Designing an antibody Fv against a bacterial Rieske domain-containing protein

The target, a Rieske domain-containing protein from bacteria: MTEEFIQVADITDIEINQSQSVSIEEVDILICNTDSGFFAVEDKCSHADIPLCGGQIVGNYITCPVHGAVFDLTDGSVQSPPAFEDLITFEIKIEGTSISVKKPF

The starting Fv, with its heavy and light chains each numbered sequentially: VH: EVQLVQSGAEVKKPGSSVKVSCKASGGSLSDYAISWVRQAPGQGLEWMGVIYPDFDYINYAQKFQGRVTITADESTSTAYMELSSLRSEDTAVYYCARDPYGGREGDYWGQGTLVTVSS VL: NFMLTQPHSVSESPGKTVTISCTRSSGSGPILTVQWYQQRPGSAPTTVIYEQNKRPSGVPDRFSGSIDSSSNSASLTISGLKTEDEADYYCQSLDVPTQEWVFGGGTKLTVL

Folding the sequences together gives this model.
């Protein structure tokens, strides 16, 4: 398998504590700008299979907009009920202002 | 309309235990967390612990670890909090509160249960 | 353990705006997952704000919540004060490492 990065966003389009949902071949990925830099996680709360897009970002954490579950964006780890499973994370690469995500297949 | 109805006031001696019930009226405990919070006379709110019955998840405040037991019976829609080795400083109103983690109309609080510990 | 610090009391006139602060004591991590509770004398608490800035059904929009990460604090703002708003107000936040919920010491709001 060739390891390929796909350009999906620009750092200037995502303000700190904001996120942008992008898709690569039917996989929804949330690109998050945090105090510690940019991270990519699946755009799906592990509790209820709903989008995380629009969830509040504070520090390195995102809160599910529907059920209030908290996740650490640096490693996808679940931090509070009602979620009990980690998020899938994705490798990103920033070159200049371009944000690319490693193709998940 | 869901209400949380708690058991009645109790007077206890030091060293005994108390078990307070919290019944969800008009609903169920499914898809909810039940927290226990107490308030000593003239004091603020103090979190004691939480149960998520659907996930068999319980967490206690460190202060009460070893003295508190929180359980739930989903067949009767009732949660329980038992506090052992009672002391006079455990005199308080004990509340249950339902944390609606399934998309949110707010929470519901029980009416409170006064537990008086007197020697 | 972290603590949440609130002013002991605040007062303001009917029709005006009041802000009640809730500051996480020093240490680790940001303040997050903040609730605000109103408690009138002799009554159980009720939720007026959950998850930083969300209002339960039935809570008027003159109640609002916010978070300031730079000062590690949260605020409850009540505009258009009414005499019925006179109550004790408690903030609550999650301590992530322990998964314990922590209450602030409470603020007595007087509407003069």
């Amino acid at each position: 398998m060739t390891e390929e990065f796909i350009q999906v966003a620009d750092i200037t389009d995502i303000e700190i504590n904001q996120s942008q949902s992008v898709s690569i071949e039917e996989v929804d990925i949330l690109i998050c700008n945090t105090d510690s830099g940019f991270f990519a996680v699946e755009d799906k709360c592990s509790h209820a299979d709903i989008p995380l897009c629009g969830g509040q970002i504070v520090g390195n954490y995102i809160t599910c907009p529907v059920h209030g579950a908290v996740f650490d964006l640096t490693d996808g780890s679940v931090q509070s009920p009602p979620a009990f499973e980690d998020l899938i994370t994705f490798e990103i690469k920033i070159e200049g202002t371009s944000i690319s995500v490693k193709k998940p297949f | 309309e869901v209400q949380l109805v708690q058991s009645g006031a109790e007077v206890k001696k030091p060293g005994s235990s108390v078990k307070v019930s919290c019944k969800a009226s008009g609903g169920s405990l499914s898809d909810y967390a039940i927290s226990w919070v107490r308030q000593a006379p003239g004091q603020g709110l103090e979190w004691m612990g939480v149960i998520y019955p659907d996930f068999d998840y319980i967490n206690y405040a460190q202060k009460f670890q070893g003295r508190v037991t929180i359980t739930a019976d989903e067949s009767t829609s009732t949660a329980y909090m038992e506090l052992s080795s009672l002391r006079s400083e455990d005199t308080a109103v004990y509340y249950c509160a339902r944390d609606p983690y399934g998309g949110r109309e707010g929470d519901y609080w029980g009416q409170g249960t006064l537990v008086t510990v007197s020697s | 353990n972290f603590m949440l610090t609130q002013p002991h009391s605040v007062s303001e006139s009917p029709g005006k705006t009041v802000t009640i602060s809730c500051t996480r004591s020093s240490g680790s991590g940001p303040i997050l997952t903040v609730q605000w509770y109103q408690q009138r004398p002799g009554s159980a608490p009720t939720t007026v704000i959950y998850e930083q800035n969300k209002r339960p059904s039935g809570v008027p929009d003159r109640f609002s919540g916010s978070i300031d990460s730079s000062s590690n604090s949260a605020s409850l703002t009540i505009s258009g004060l009414k005499t019925e708003d006179e109550a004790d107000y408690y903030c609550q936040s999650l301590d992530v490492p322990t998964q314990e919920w922590v209450f602030g010491g409470g603020t007595k709001l007087t509407v003069l």

All structures and outcomes here come from comparing computed models, and none was measured.

Design 1. Heavy Y52F in CDR-H2, with light I31L and T33V in CDR-L1, makes predicted binding much weaker. In the starting design, heavy Tyr52 rests against target Pro81 and Pro82, while light Ile31 grazes target Val58 and light Thr33 grazes target Thr63 and Val70. The replacements look mild, removing two hydroxyls and moving a branch point, yet the complex can no longer be modelled reliably, so the cause is unclear. The starting design stays.

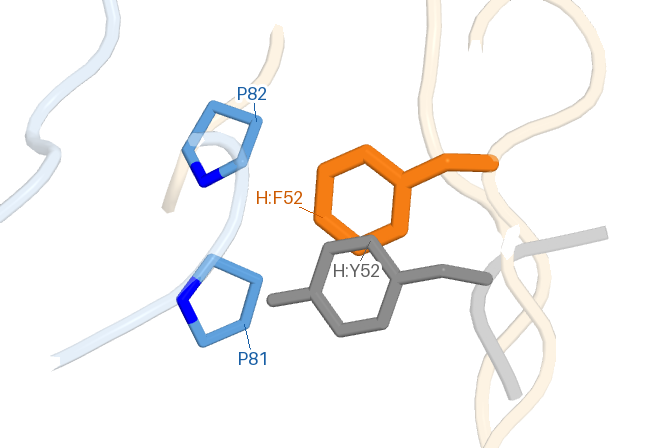
Heavy Y52F beside target Pro81 and Pro82, with the old side chain gray, the new one orange and the target's residues blue. Dashes in these pictures mark polar contacts in a single prediction; the text counts only contacts that most of the models share.

Design 2. Heavy S28T with light T33Y and Q52N gives a far poorer predicted binder and is dropped. Heavy Ser28 in CDR-H1 has no lasting contact to lose, whereas light Gln52 in CDR-L2 hydrogen-bonds to target Gln56. Tyrosine may be too large for the space at light 33, but there is no dependable pose to confirm this.

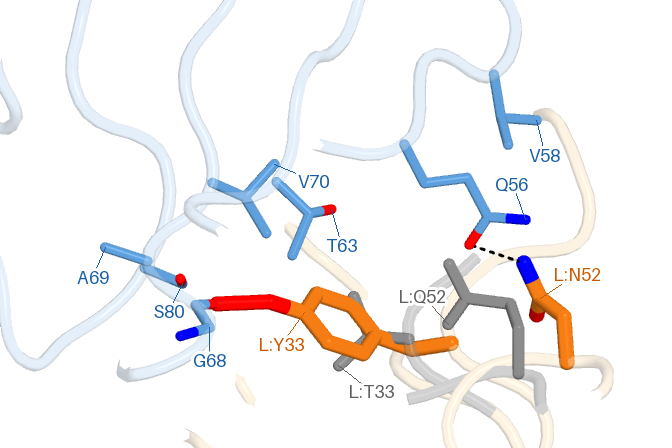
Light T33Y and Q52N, with target residues including Gln56, Thr63 and Val70.

Design 3. With light L32I and Q99K, predicted binding is stronger. At light 32 in CDR-L1, isoleucine keeps leucine's contact with target Tyr61 and trades Val70 for Val58. In CDR-L3, light Gln99 bonds to the backbone of target Gln79, while the longer lysine bonds to that residue's side chain and lies against it. Light Val96 also gains contact with target Tyr61. Either replacement could be responsible, and both enter the best design so far.

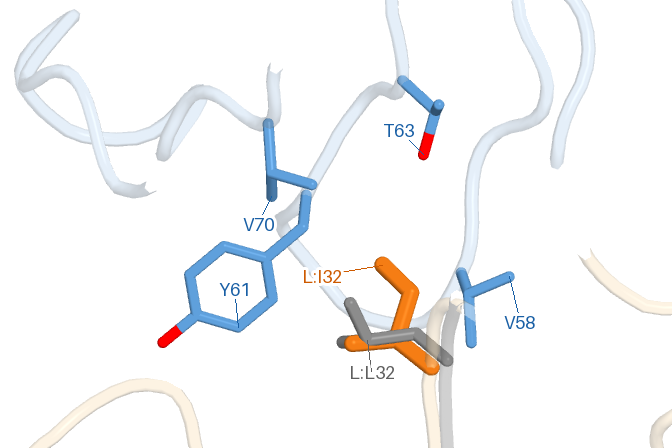
Light L32I among target Val58, Tyr61, Thr63 and Val70.

Design 4. Heavy Y57I and G102Q plus light V96A weaken predicted binding sharply, and none is kept. Beforehand, heavy Tyr57 in CDR-H2 covers target Pro81 and Phe84, heavy Gly102 in CDR-H3 skims target Val66 and His67, and light Val96 meets target Tyr61 and Gln79. No trustworthy pose emerges. Shrinking two packing side chains while enlarging a glycine could create both gaps and crowding.

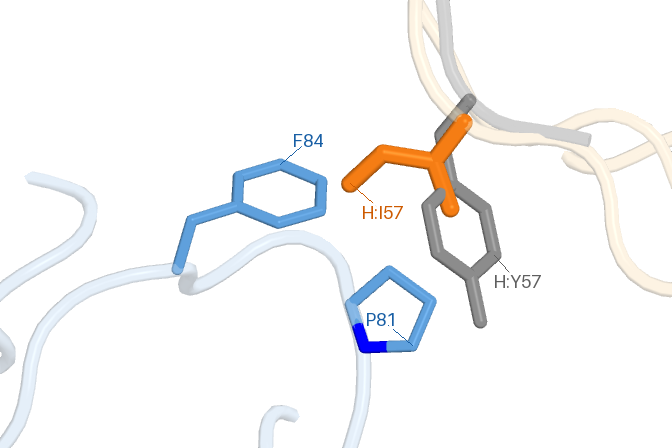
Heavy Y57I, laid onto the earlier design's pose, beside target Pro81 and Phe84.

Design 5. Pairing heavy F55L with light I32F yields a poorer predicted binder, so design 3 stands. Heavy Phe55 in CDR-H2 touches target His47, Pro82 and Phe84, and leucine loses His47. Light Phe32 adds target Val70 to Val58 and Tyr61, but light Gln52 stops packing against target Gln56, and light Val96 against target Tyr61. The larger ring may gain its contact at its neighbours' expense.

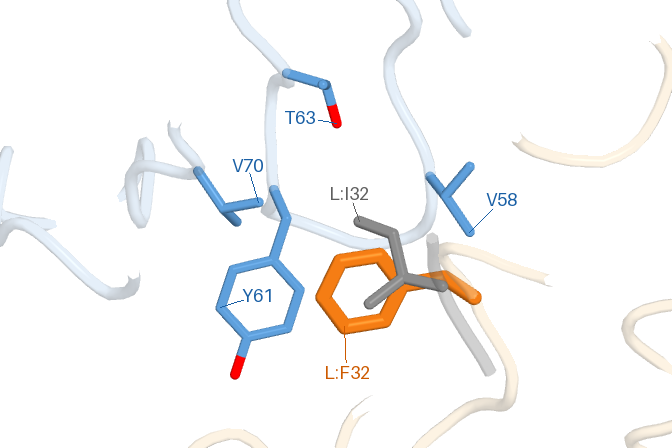
Light I32F with target Val58, Tyr61, Thr63 and Val70.

Design 6. Light T33N, Q52N and V96I together strengthen predicted binding. Where light Thr33 hardly reaches the target, asparagine hydrogen-bonds to target Thr63 and the backbone of Gly68, as suits an amide that can both donate and accept. Light Asn52 still holds target Gln56, light Ile96 keeps target Tyr61 and Gln79, and light Lys99 gains a bond to the target Gln79 backbone. The bonds at light 33 are a plausible explanation, though that replacement is not isolated. All three carry forward into the best design so far.

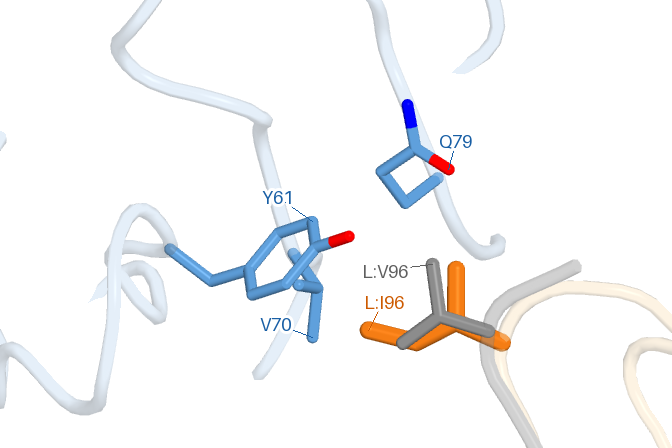
Light V96I near target Tyr61, Val70 and Gln79.

Design 7. Heavy F55Y and light I96M leave predicted binding about the same. Heavy Tyr55 preserves the ring's packing and adds a hydrogen bond to target His47, while light Met96 meets target Tyr61 and Gln79 as isoleucine does. A new hydrogen bond need not pay, since its partners generally give up bonds to water. Neither replacement is adopted.

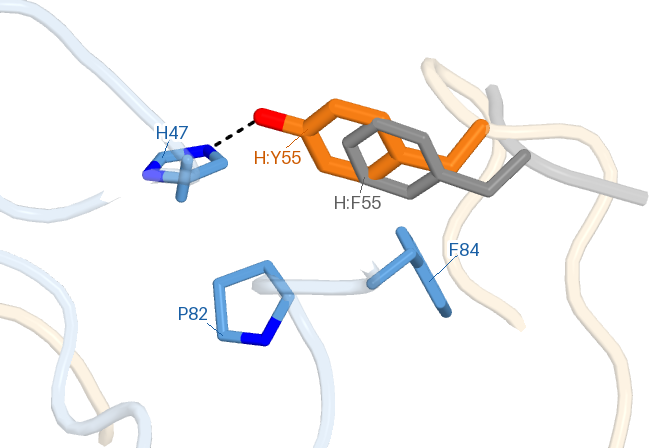
Heavy F55Y with target His47, Pro82 and Phe84.

Design 8. After heavy Y52W and F55V, predicted binding is essentially unchanged. Heavy Tyr52 now contacts only target Pro81, and the broader tryptophan reaches Pro82 too. Heavy Val55 keeps target Pro82 and Phe84 but loses His47. Meanwhile light Asn33, Lys54 and Lys99 lose their bonds to the target backbone at Gly68, Pro65 and Gln79, respectively. Gains and losses may cancel, and design 6 is retained.

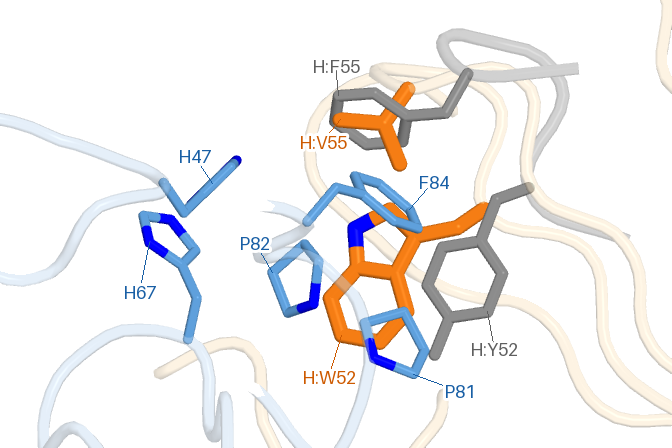
Heavy F55V and Y52W, with target residues including His47, Pro81, Pro82 and Phe84.

Design 9. Heavy G102R with light N33Y and K99Q is a much poorer predicted binder and is set aside. In design 6, heavy Gly102 shares a backbone-to-backbone hydrogen bond with target His67, light Asn33 bonds to target Thr63 and Gly68, and light Lys99 holds target Gln79. The variant cannot be placed with confidence. Tyrosine at light 33 again accompanies a large loss, although arginine in place of glycine is equally suspect.

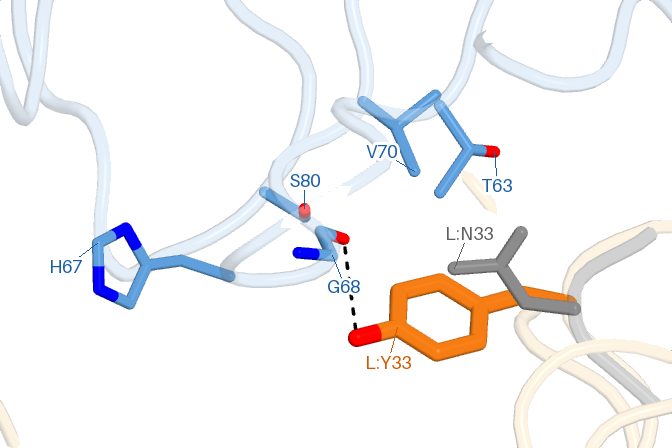
Light N33Y amid target Thr63, His67, Gly68, Val70 and Ser80.

Design 10. Predicted binding is weaker with heavy G102Y and light I96V. Heavy Tyr102 finds target Pro82, but glycine's backbone bond to target His67 is gone. Light Val96 keeps target Tyr61 and Gln79 with one carbon fewer. Glycine may allow a close backbone approach that a ring contact cannot make up for. Design 6 remains the best design so far.

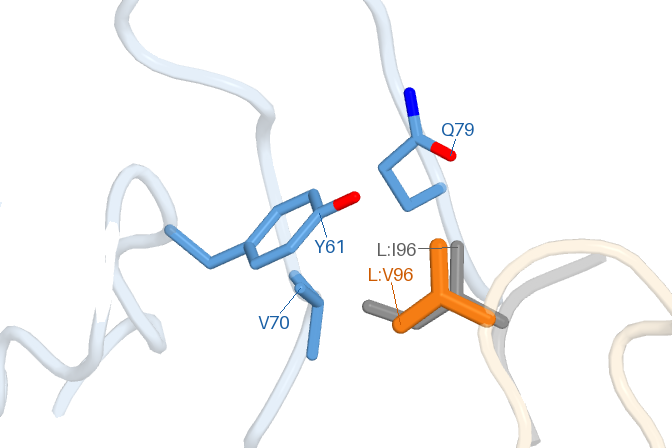
Light I96V beside target Tyr61, Val70 and Gln79.

Design 11. Light N33M and N53Y make a poorer predicted binder, and both are discarded. Light Met33 lies against target Thr63 and Val70 instead of bonding to Thr63 and Gly68. In CDR-L2, light Tyr53 leans on target Gln56, where asparagine forms a hydrogen bond. Both replacements exchange polar pairing for simple packing, suggesting that at least one site prefers the small amide.

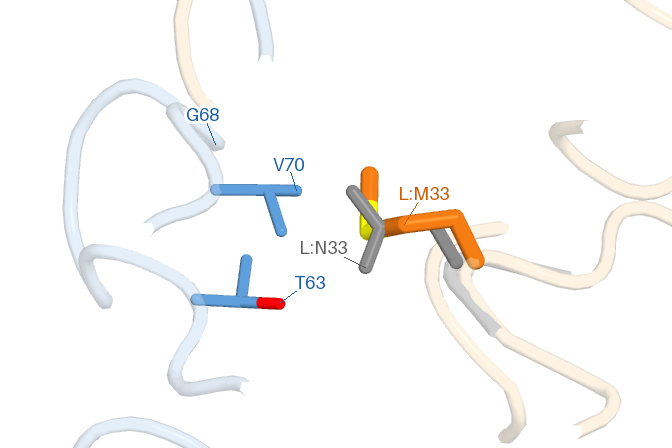
Light N33M with target Thr63, Gly68 and Val70.

Design 12. Combining heavy Y52W and Y57T with light I96N leaves predicted binding far weaker, so design 6 stays. The original heavy tyrosines cover target Pro81 and Phe84 between them, and light Ile96 packs against target Tyr61 and Gln79. The variant has no reliable pose. Because heavy Trp52 is tolerated in design 8, suspicion falls on the lost ring at heavy 57 or the polar residue at light 96.

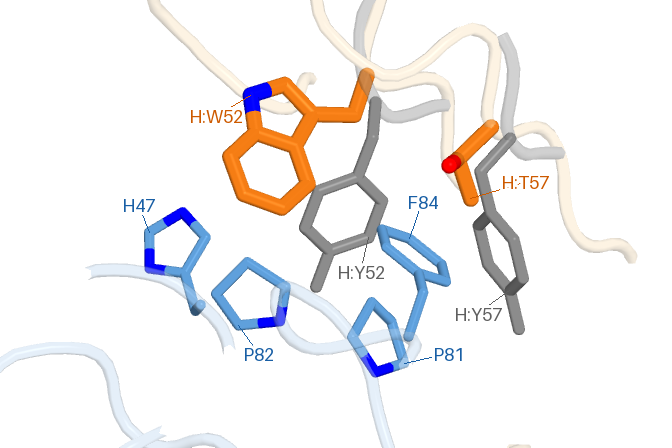
Heavy Y52W and Y57T, laid onto the earlier design's pose, with target His47, Pro81, Pro82 and Phe84.

Design 13. Heavy G102Q with light I32R and N52H greatly weakens predicted binding, and nothing carries forward. At stake are heavy Gly102's bond to target His67, light Ile32's packing against target Val58 and Tyr61, and light Asn52's bond to target Gln56. A charged arginine seems ill suited to the largely nonpolar patch at light 32, but the modelled complex is too uncertain to separate the causes.

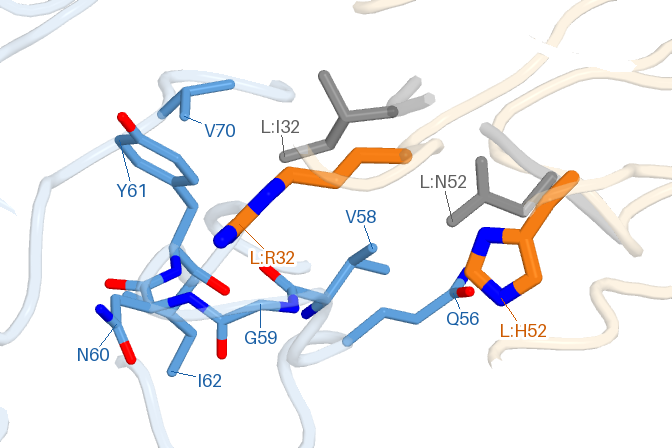
Light I32R and N52H, laid onto the earlier design's pose, with target residues including Gln56, Val58 and Tyr61.

Design 14. Heavy F55I and G103L make little difference to predicted binding. Heavy Ile55 retains target Pro82 but gives up His47 and Phe84. In CDR-H3, heavy Gly103 just brushes target Val66, and leucine finds no stable partner. Light Asn33 and Lys54 also lose their bonds to the target backbone. The contacts do not explain why these losses cost so little. Design 6 is kept.

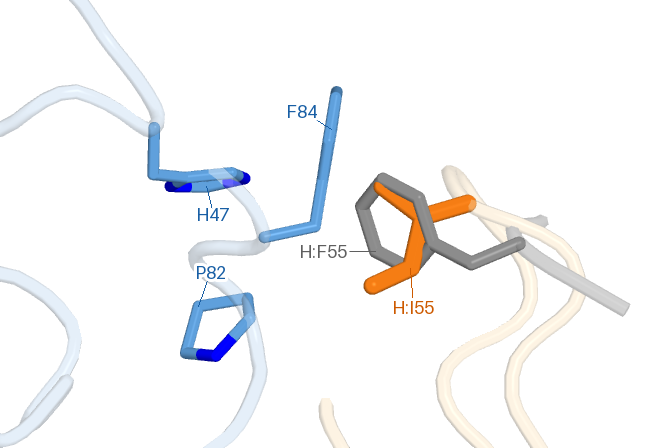
Heavy F55I near target His47, Pro82 and Phe84.

Design 15. Light N33T, I96V and K99Q restore three starting residues, and predicted binding is weaker. Light Thr33 loses the bonds to target Thr63 and Gly68, while light Val96 keeps the same partners as isoleucine. Light Gln99 still touches target Gln79 and bonds to its backbone, but no longer to its side chain. This supports light Asn33, Ile96 and Lys99 as a group, and they stay.

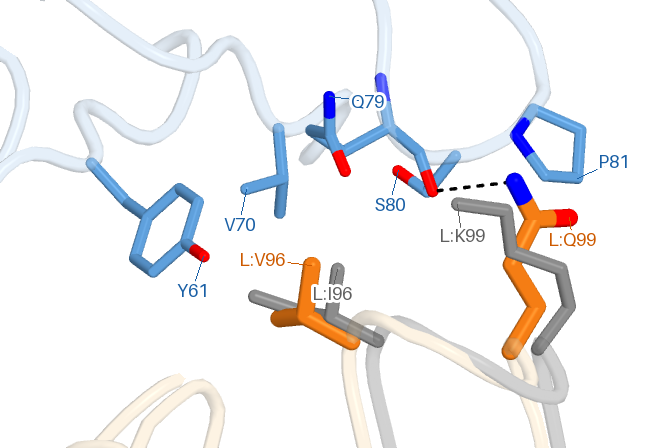
Light I96V and K99Q, with target residues including Tyr61, Val70 and Gln79.

Design 16. Heavy P100N with light I31L and P97S is a better predicted binder. Neither heavy 100 in CDR-H3 nor light 97 in CDR-L3 holds a steady contact before or after, and light 31 only grazes target Val58 either way. Neighbouring light Ile32, however, gains target Val70. Removing prolines may let the loops settle differently, though the contacts offer little explanation. This becomes the best design so far, including the light I31L that was dropped with design 1.

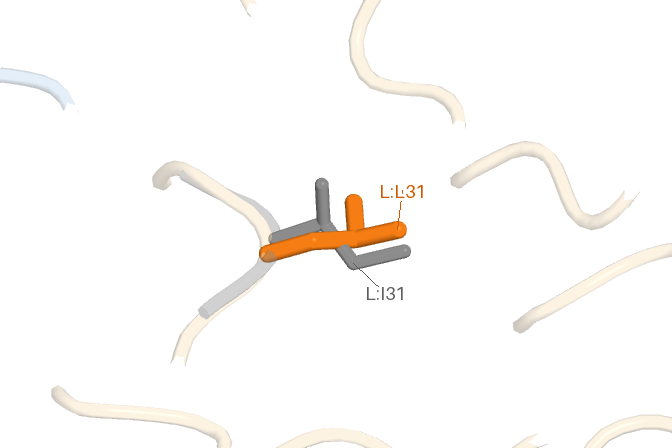
Light I31L, with no target residue close enough to be drawn.

Design 17. With heavy G102L and light L31I and L94Y, predicted binding weakens. In design 16, heavy Gly102 only skims target Val66 and His67, whereas leucine packs against His67. Light Leu94 in CDR-L3 grazes target Val70 and Ser80, whereas tyrosine presses on Ser80 and bonds to the Gln79 backbone. Light 31 stays marginal. The added contacts do not account for the loss, which might reflect loop strain, and the replacements are dropped.

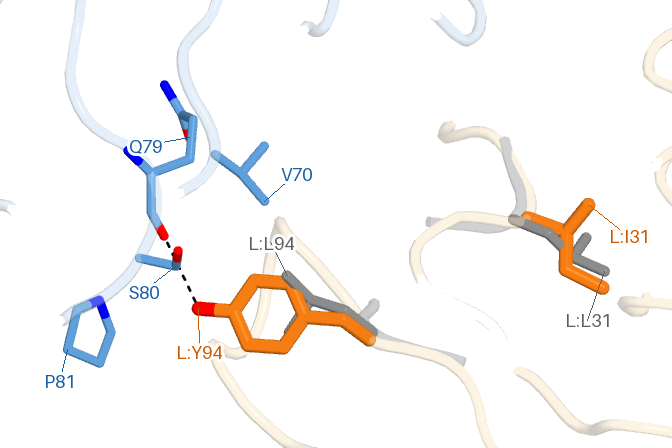
Light L94Y and L31I with target Val70, Gln79, Ser80 and Pro81.

Design 18. Light I32L, N53D and K99R produce a poorer predicted binder and are not kept. Light Leu32 holds target Val58 and Tyr61 but loses Val70. Light Asp53 still bonds to target Gln56, now carrying a charge. Light Arg99 leaves the side chain of target Gln79 for the backbone of Val78 and Gln79, and light Lys54 loses its bond to target Pro65. Even conservative replacements appear able to disturb the fit.

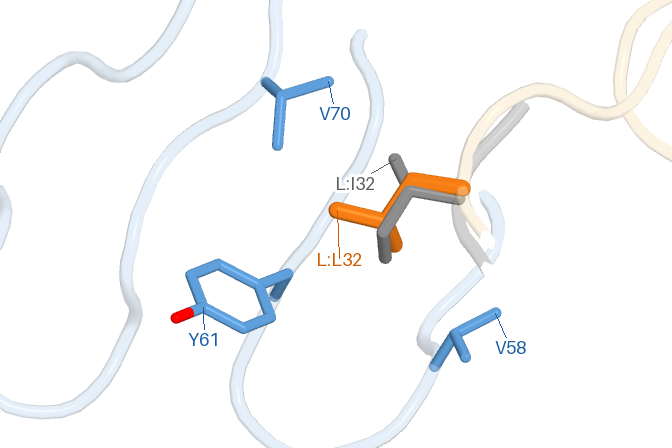
Light I32L beside target Val58, Tyr61 and Val70.

Design 16 is the best overall, a far better predicted binder than the start, with a confidently modelled interface. It carries heavy P100N and light I31L, L32I, T33N, Q52N, V96I, P97S and Q99K.

Its sequence: VH: EVQLVQSGAEVKKPGSSVKVSCKASGGSLSDYAISWVRQAPGQGLEWMGVIYPDFDYINYAQKFQGRVTITADESTSTAYMELSSLRSEDTAVYYCARDNYGGREGDYWGQGTLVTVSS VL: NFMLTQPHSVSESPGKTVTISCTRSSGSGPLINVQWYQQRPGSAPTTVIYENNKRPSGVPDRFSGSIDSSSNSASLTISGLKTEDEADYYCQSLDISTKEWVFGGGTKLTVL

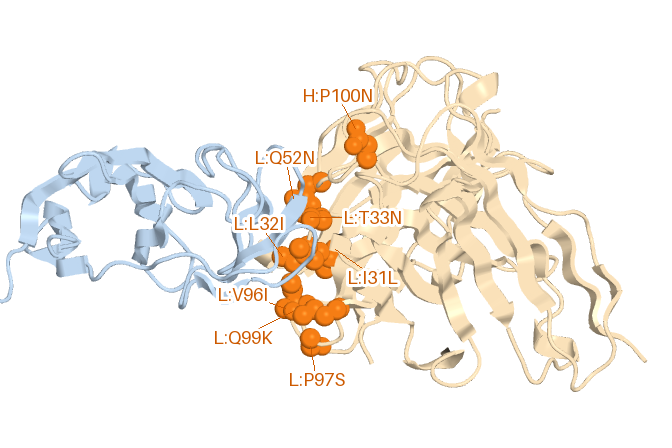
The whole final complex, with the target pale blue, the binder pale orange and side chains that differ from the start as orange spheres.

On the heavy chain, the predictions favor aromatic rings against target Pro81, Pro82 and Phe84, supplied by heavy Tyr52, Phe55, Tyr57 and Tyr101. Heavy 55 appears forgiving, with tyrosine, valine and isoleucine each present in a design of unchanged predicted binding. Heavy 52 can take tryptophan, while heavy Tyr57 is replaced only in designs that fare much worse.

On the light chain, they favor nonpolar packing around target Tyr61 from light Pro30, Ile32 and Ile96, with Ile32 also reaching target Val58 and Val70. Beside this patch they favor hydrogen bonds: light Asn33 with target Thr63 and Gly68, and light Asn52, Asn53 and the Glu51 backbone with target Gln56. Light Lys54 reaches the target Pro65 backbone, and light Lys99 the target Gln79 side chain.

The predictions disfavor bulk at light 33, phenylalanine or arginine at light 32, and alanine or asparagine at light 96. Every design that replaces heavy Gly102 is also a poorer predicted binder. Since replacements always come in groups, these preferences are inferences, and extra contacts alone do not ensure stronger predicted binding.